# Designing a minibinder against Mini-ribonuclease 3

The target is Mini-ribonuclease 3, an RNA-cleaving enzyme from Bacillota. Its site is a largely helical surface that mixes hydrophobic patches with charged side chains, and a 73-residue minibinder lies against it using two helices.

Target sequence: MFEDIIGNMRGDFDIKPIEVMNLQPLVLAYIGDAIYEAYVRTMLVVNKKTNVNMLHKMSVKFVKAKAQSDTVKRIMDRLTAEEQDVVRRGRNAKSATVPKHAEVTDYRYSTGYEALVGYLYLTKQTGRLMDILRMSVEDGSQE

Starting binder: HNEDETIEELLRELERTWYKLRKALDALEDVVERAEKNGDDDPEIDKEIKEIIREIARILREMAKLAAELARQ

Predicted complex (target, then binder):
Amino acid sequence: MFEDIIGNMRGDFDIKPIEVMNLQPLVLAYIGDAIYEAYVRTMLVVNKKTNVNMLHKMSVKFVKAKAQSDTVKRIMDRLTAEEQDVVRRGRNAKSATVPKHAEVTDYRYSTGYEALVGYLYLTKQTGRLMDILRMSVEDGSQE
Amino acid sequence: HNEDETIEELLRELERTWYKLRKALDALEDVVERAEKNGDDDPEIDKEIKEIIREIARILREMAKLAAELARQ
Repeated sequence: MFEDIIGNMRGDFDIKPIEVMNLQPLVLAYIGDAIYEAYVRTMLVVNKKTNVNMLHKMSVKFVKAKAQSDTVKRIMDRLTAEEQDVVRRGRNAKSATVPKHAEVTDYRYSTGYEALVGYLYLTKQTGRLMDILRMSVEDGSQE
Repeated sequence: HNEDETIEELLRELERTWYKLRKALDALEDVVERAEKNGDDDPEIDKEIKEIIREIARILREMAKLAAELARQ
């Protein structure tokens, strides 16, 4: 299903893991944002448990900064040291404009989450990426 | 510096690619709307969903290629 979206990357680009580590964290987060949006939308449609209104509501529920922030905080102890380092780099990436302080922490953690997603995608760690994406959706459904 | 201009061009291409992704995601919404009106057992709906998913995969691959070029700047 969604594995077909991310598993069919093998032939068209060649990026070394060290090159991915050299990308700016905000670029990783930009890619991760696209991956997560695609995952959430595709999962909702393929499972046939949605309508247009629910698709919008559930997409926003999962992709908003607070939800991503809560997710990454909950899964942190299940990440490898390398994955935790990617999250930290995304959290610490400087932004020219930052919301009021009440949202700043959520925004920084969500950027860390998205950087992790982008990292796993670009390094072709498909199985691990799917584990992280499933944890993200299941955390939201449990509470 | 010419490298800075290349980086800006790659970032613009990344933005255009994200726009293509948004359009593909909107197409999924259109399929869901039609499925609601026609019922959920139309085999053409499943075919359209698969085609849109393949388009999404191509778009994500384009983003990865742009990221690879950015990494080499």

All structures and binding effects here are computed and would need experimental confirmation. Each mutant is made from the running best and compared with it. Residues belong to the binder unless marked as the target's.

## Along both helices

Problem: Is the L21A, A64V, L70I mutant a stronger binder?

Solution: No, it is predicted to bind about as well, so the start remains the running best. On helix 2, V64 adds target L122 to its neighbours F13 and Y121, and I70 settles against target L23. On helix 1, the shortened A21 nearly loses target A34. Gains and losses may cancel.

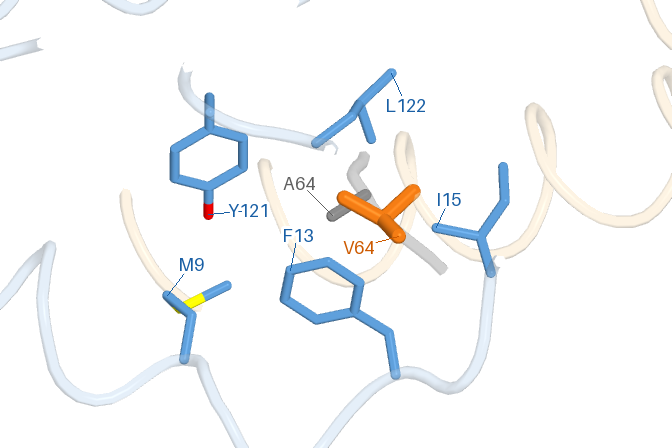
A64V beside target F13, Y121 and L122, with the old side chain gray, the new one orange and target residues blue. Each close-up shows one of several predicted models, with close polar atoms joined by dashes; the text follows the consensus of the predictions, so the two can differ.

Problem: Do L25Q, L28P and E29W on helix 1 disrupt association with the target?

Solution: No, predicted association is about the same, and none is kept. Q25 hydrogen-bonds to the backbone of target A34. W29 loses the hydrogen bond to target H56 but spreads onto its R41, V45 and S59. P28 trades target V45 for R41, and proline's usual strain on a helix may offset the extra contact.

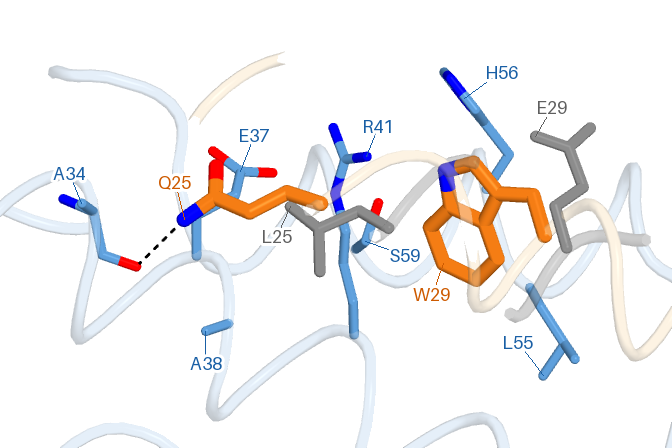
E29W and L25Q near target E37, R41, L55 and H56.

Problem: Should D30Y go into affinity maturation?

Solution: It is optional; predicted binding seems unaffected, and D30 stays. Neither side chain makes lasting contact with the target from this helix 1 position, which probably explains the indifference.

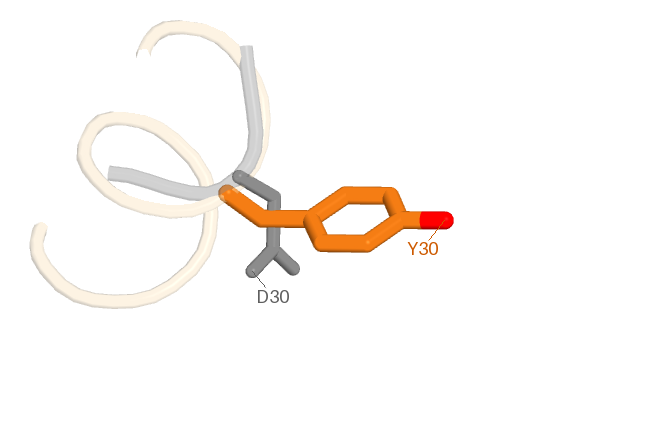
D30Y, with no target residue near enough to draw.

Problem: Does the L14I, E29D, K65S mutant bind more strongly?

Solution: No, computed binding is similar, and the running best stands. I14 keeps target Y30 but loses I31, and S65 only grazes target D12 and F13. The shorter D29 leaves target V52, L55 and H56 for a salt bridge with target R41, which may compensate.

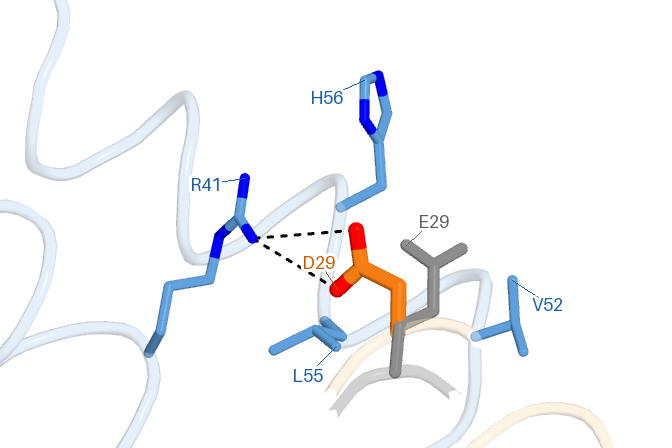
E29D among target R41, V52, L55 and H56.

Problem: Do E36L, A64W and R72I disrupt association?

Solution: Yes, predicted association is far poorer, and they are dropped. The mutant has no reliable pose, so its contacts cannot be read. The replacements remove the side chains that hydrogen-bond to the target backbone at V52 and D14, and put a large ring where alanine fits against target F13 and Y121. Any of these could be responsible.

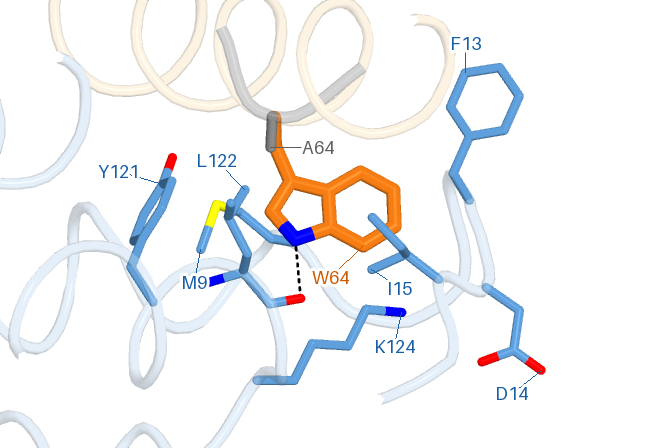
A64W near target F13, I15, Y121 and L122.

## The middle of the interface

Problem: Should L25R be taken forward?

Solution: No; it is predicted to undermine binding. L25 lies against target E37 and R41, whereas arginine brings a positive charge close to that R41, and E29 also loses target V52. Repulsion is the likely cause, especially as neutral glutamine was tolerated here in an earlier mutant.

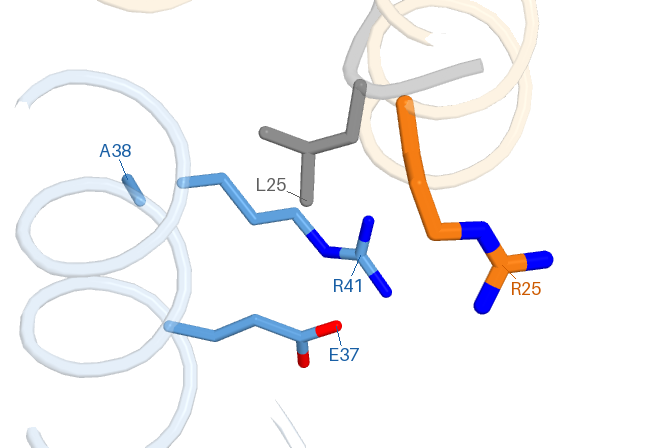
L25R beside target E37, A38 and R41.

Problem: Is the L14F, L28M, L60V mutant a stronger binder?

Solution: No, it is predicted to be weaker and is discarded. F14 keeps target Y30 and I31, and M28 adds target R41. However, V60 loses target A34 and the backbone hydrogen bond to target Y121, while W18 slips off target Y30 and D33. Valine may underfill the hydrophobic pocket around position 60, though its effect is not isolated.

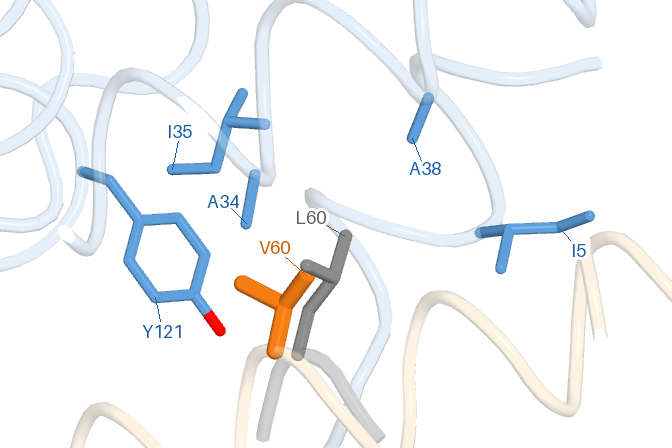
L60V facing target A34, I35 and Y121.

Problem: Do E15R, I53M and L60F disrupt association?

Solution: No, predicted association is promoted, and this mutant becomes the running best. F60 keeps leucine's contacts and extends to target F2, I5, I6 and A38, as well as lying against Y121. M53 adds target M1, while position 15 only brushes target Y30 before and after. A better-filled pocket is the most plausible reason, but the three replacements share the credit.

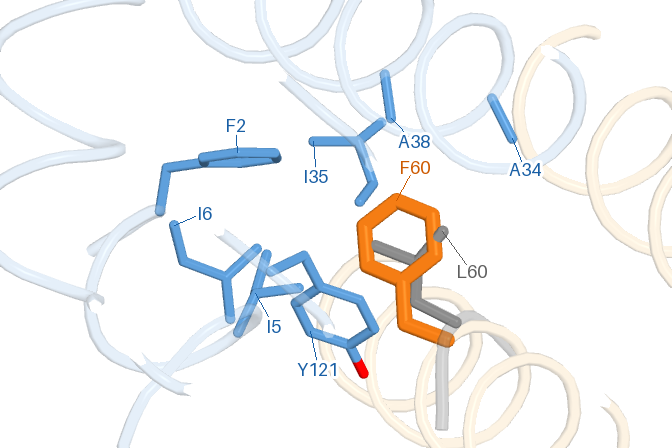
L60F among target F2, I5, I6, I35, A38 and Y121.

Problem: Should M63F, K65N and R72K on helix 2 go into affinity maturation?

Solution: They are optional; computed binding hardly moves, and they are left out. F63 adds target I31 to A34, N65 loosens from target D12, and K72 loses arginine's hydrogen bond to the backbone of target D14. Extra hydrophobic contact may balance the losses.

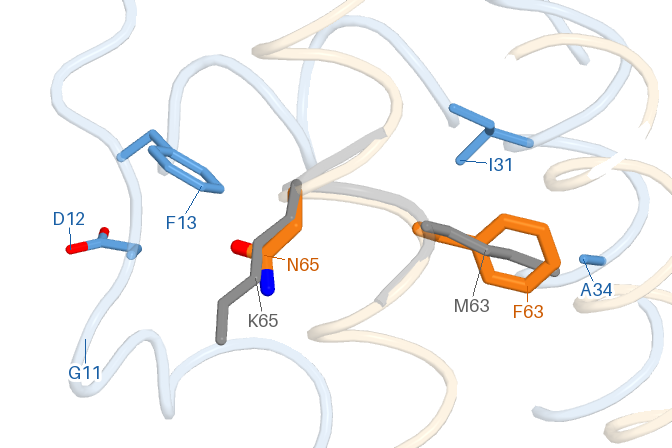
M63F and K65N near target D12, F13, I31 and A34.

## The pocket and its polar surroundings

Problem: Is the L11R, E29A, R72H mutant a stronger binder?

Solution: No, it is predicted to be far weaker and is set aside. R11 gains a hydrogen bond to target Q24, and H72 switches from the backbone of target D14 to target E19. A29 loses the salt bridge that E29 makes to target R41 in the running best, along with most contact with target V52 and L55. That loss may matter, but it is not tested alone.

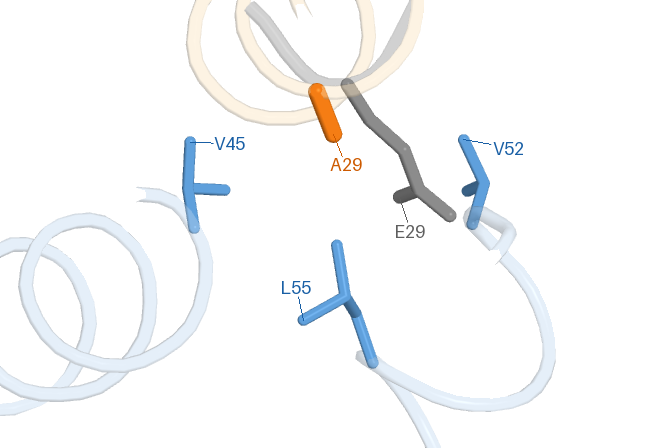
E29A near target V45, V52 and L55, with the old binder laid onto the new pose.

Problem: Do R15M, K65R and A68R disrupt association?

Solution: Yes, severely according to the prediction, so none is kept. Position 15 still only skims target Y30, R65 leaves target D12, and R68 rests on target I15 as alanine did. A64 loses target Y121, and R72 its backbone hydrogen bond. A long, charged residue at 68 may displace this end of helix 2, although the contacts do not fully explain so large a drop.

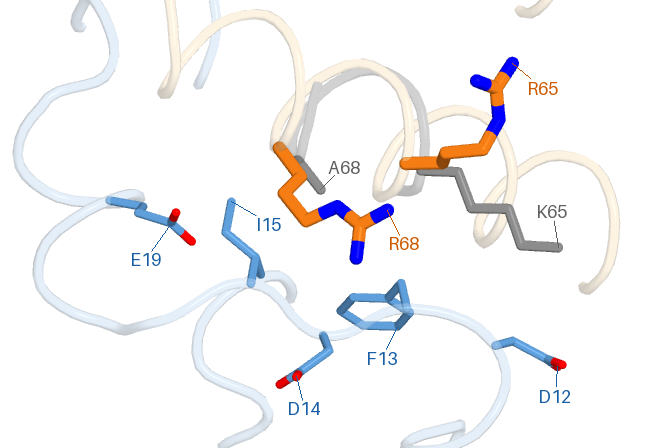
A68R and K65R near target D12, F13, I15 and E19.

Problem: Should E33D, D40E and F60I be taken forward?

Solution: No; together they seem to undermine predicted binding. D33 keeps target V52, but E40, in the binder's loop, loses the salt bridge to target K49. I60 reaches target M9 while giving up target F2, I5, I6, A34 and A38. This again suggests that the pocket prefers a large ring, though the lost bridge may contribute.

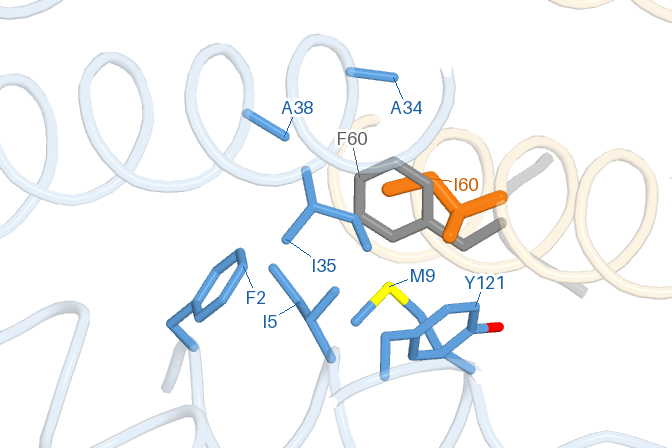
F60I among target F2, I5, M9, I35 and Y121.

Problem: Is the W18K mutant a stronger binder?

Solution: Yes, it is predicted to be stronger and becomes the running best. On helix 1, W18 covers target Y30, D33, A34 and E37. Lysine keeps target Y30 and A34 along its hydrocarbon stem and forms a salt bridge with target D33. Nearby, R22 reaches target E37 and D26 pairs with target R41. This acidic patch appears to suit a positive charge better than a bulky ring.

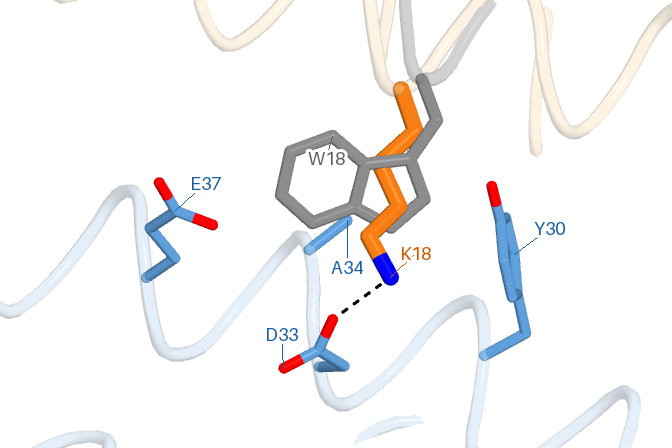
W18K beside target Y30, D33, A34 and E37.

## Toward the ends of the helices

Problem: Do E33V, E36R and A64G disrupt association?

Solution: No, they are predicted to promote it, and all three join the running best. R36 gives up glutamate's salt bridge with target K49 but hydrogen-bonds to the backbone of target V45, V46 and K48. Arginine suits the exposed carbonyls at a helix end, so this may drive the gain, though it is not isolated. V33 retains only target V52, and G64 draws away from target F13 and Y121.

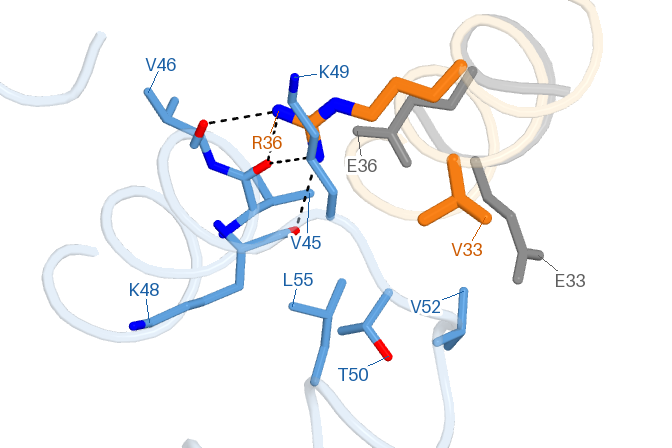
E36R and E33V near target V45, V46, K48, K49 and V52.

Problem: Should L11H, D30Y and K65R go into affinity maturation?

Solution: They are optional; predicted binding is about level, and the running best is unchanged. The three positions merely graze target V27, V52 and F13, respectively, before and after. The tolerance of K65R here suggests that R15M or A68R mattered more in the earlier mutant containing it.

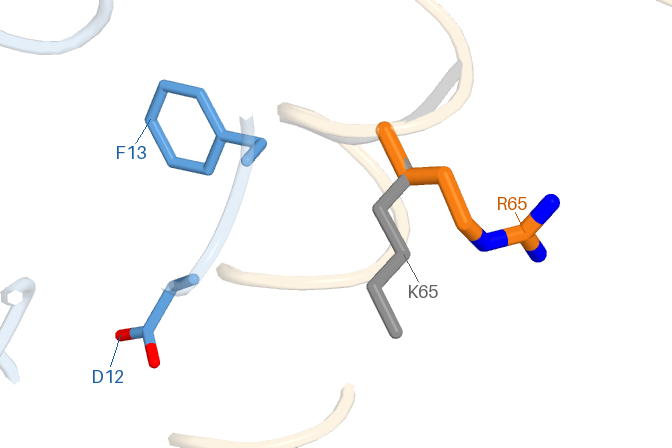
K65R near target D12 and F13.

Problem: Is the L25R, E29D, R72H mutant a stronger binder?

Solution: No, computed binding is far weaker, and it is dropped. R25 pairs with target E37 but again crowds the positive target R41, while R22 loses target D33 and E37. D29 keeps its bridge to target R41 but loses target V45 and H56, and H72 again trades target D14 for E19. L25R is unfavorable alone, and the others may add to the damage.

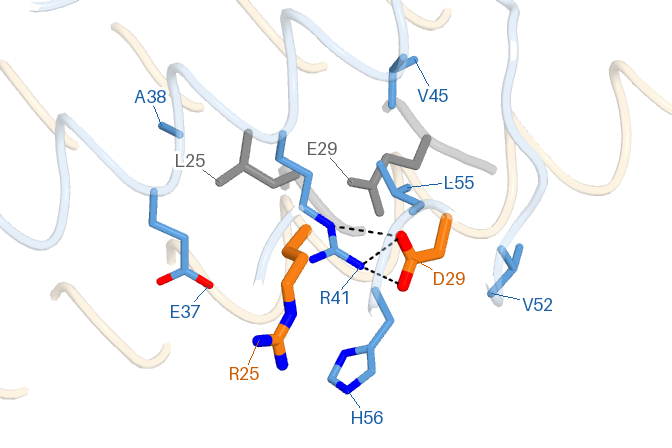
E29D and L25R near target E37, R41, V45 and H56.

Problem: Do L14G, A67F and A68L disrupt association?

Solution: Yes, predicted association is weaker, and they are not kept. F67 expands from target L122 onto V27, Y30 and I31, and L68 adds target F13 and D14. G14 loses leucine's packing against target Y30 and I31, and glycine tends to destabilize a helix. The added bulk apparently does not make up for this, or is itself a poor fit.

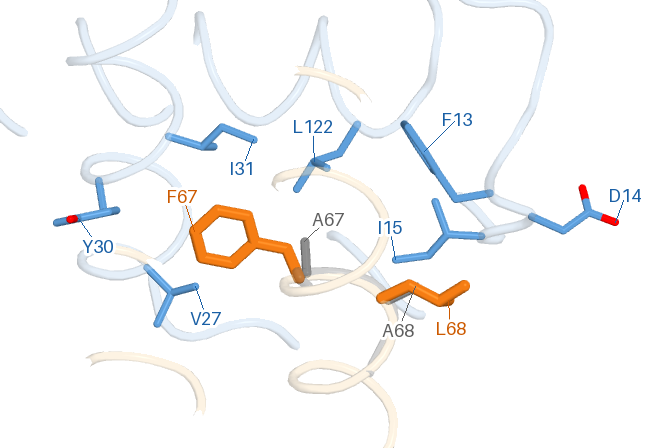
A67F and A68L near target F13, I15, Y30, I31 and L122.

## What the target wants

The overall best carries E15R, W18K, E33V, E36R, I53M, L60F and A64G. It is predicted to bind far better than the start, with a confidently modelled interface.

Final binder: HNEDETIEELLRELRRTKYKLRKALDALEDVVVRARKNGDDDPEIDKEIKEIMREIARIFREMGKLAAELARQ

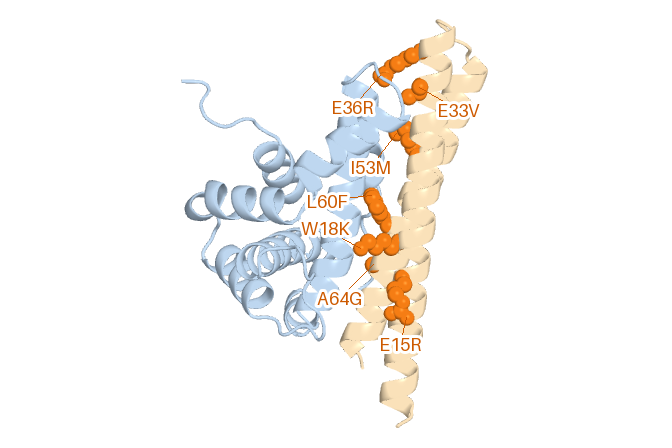
The final complex, with the target pale blue, the binder pale orange and side chains that differ from the start as orange spheres.

The predictions favor a large aromatic side chain at 60, filling the pocket of target F2, I5, I6, I35, A38 and Y121, with M53 alongside and leucines at 14, 21 and 25. Around these hydrophobic contacts they favor matched charges: K18 and R22 toward target D33 and E37, D26 and E29 toward target R41, and R61 toward target D12. Arginines at 36 and 72 supply hydrogen bonds to the target backbone. Of the retained replacements, only W18K is tested alone.

The clearest thing to avoid is arginine at 25, beside target R41. On less direct evidence, the predictions also disfavor valine or isoleucine at 60, glycine at 14, tryptophan at 64, large side chains at 68 and histidine at 72. Position 30 appears to offer little to gain.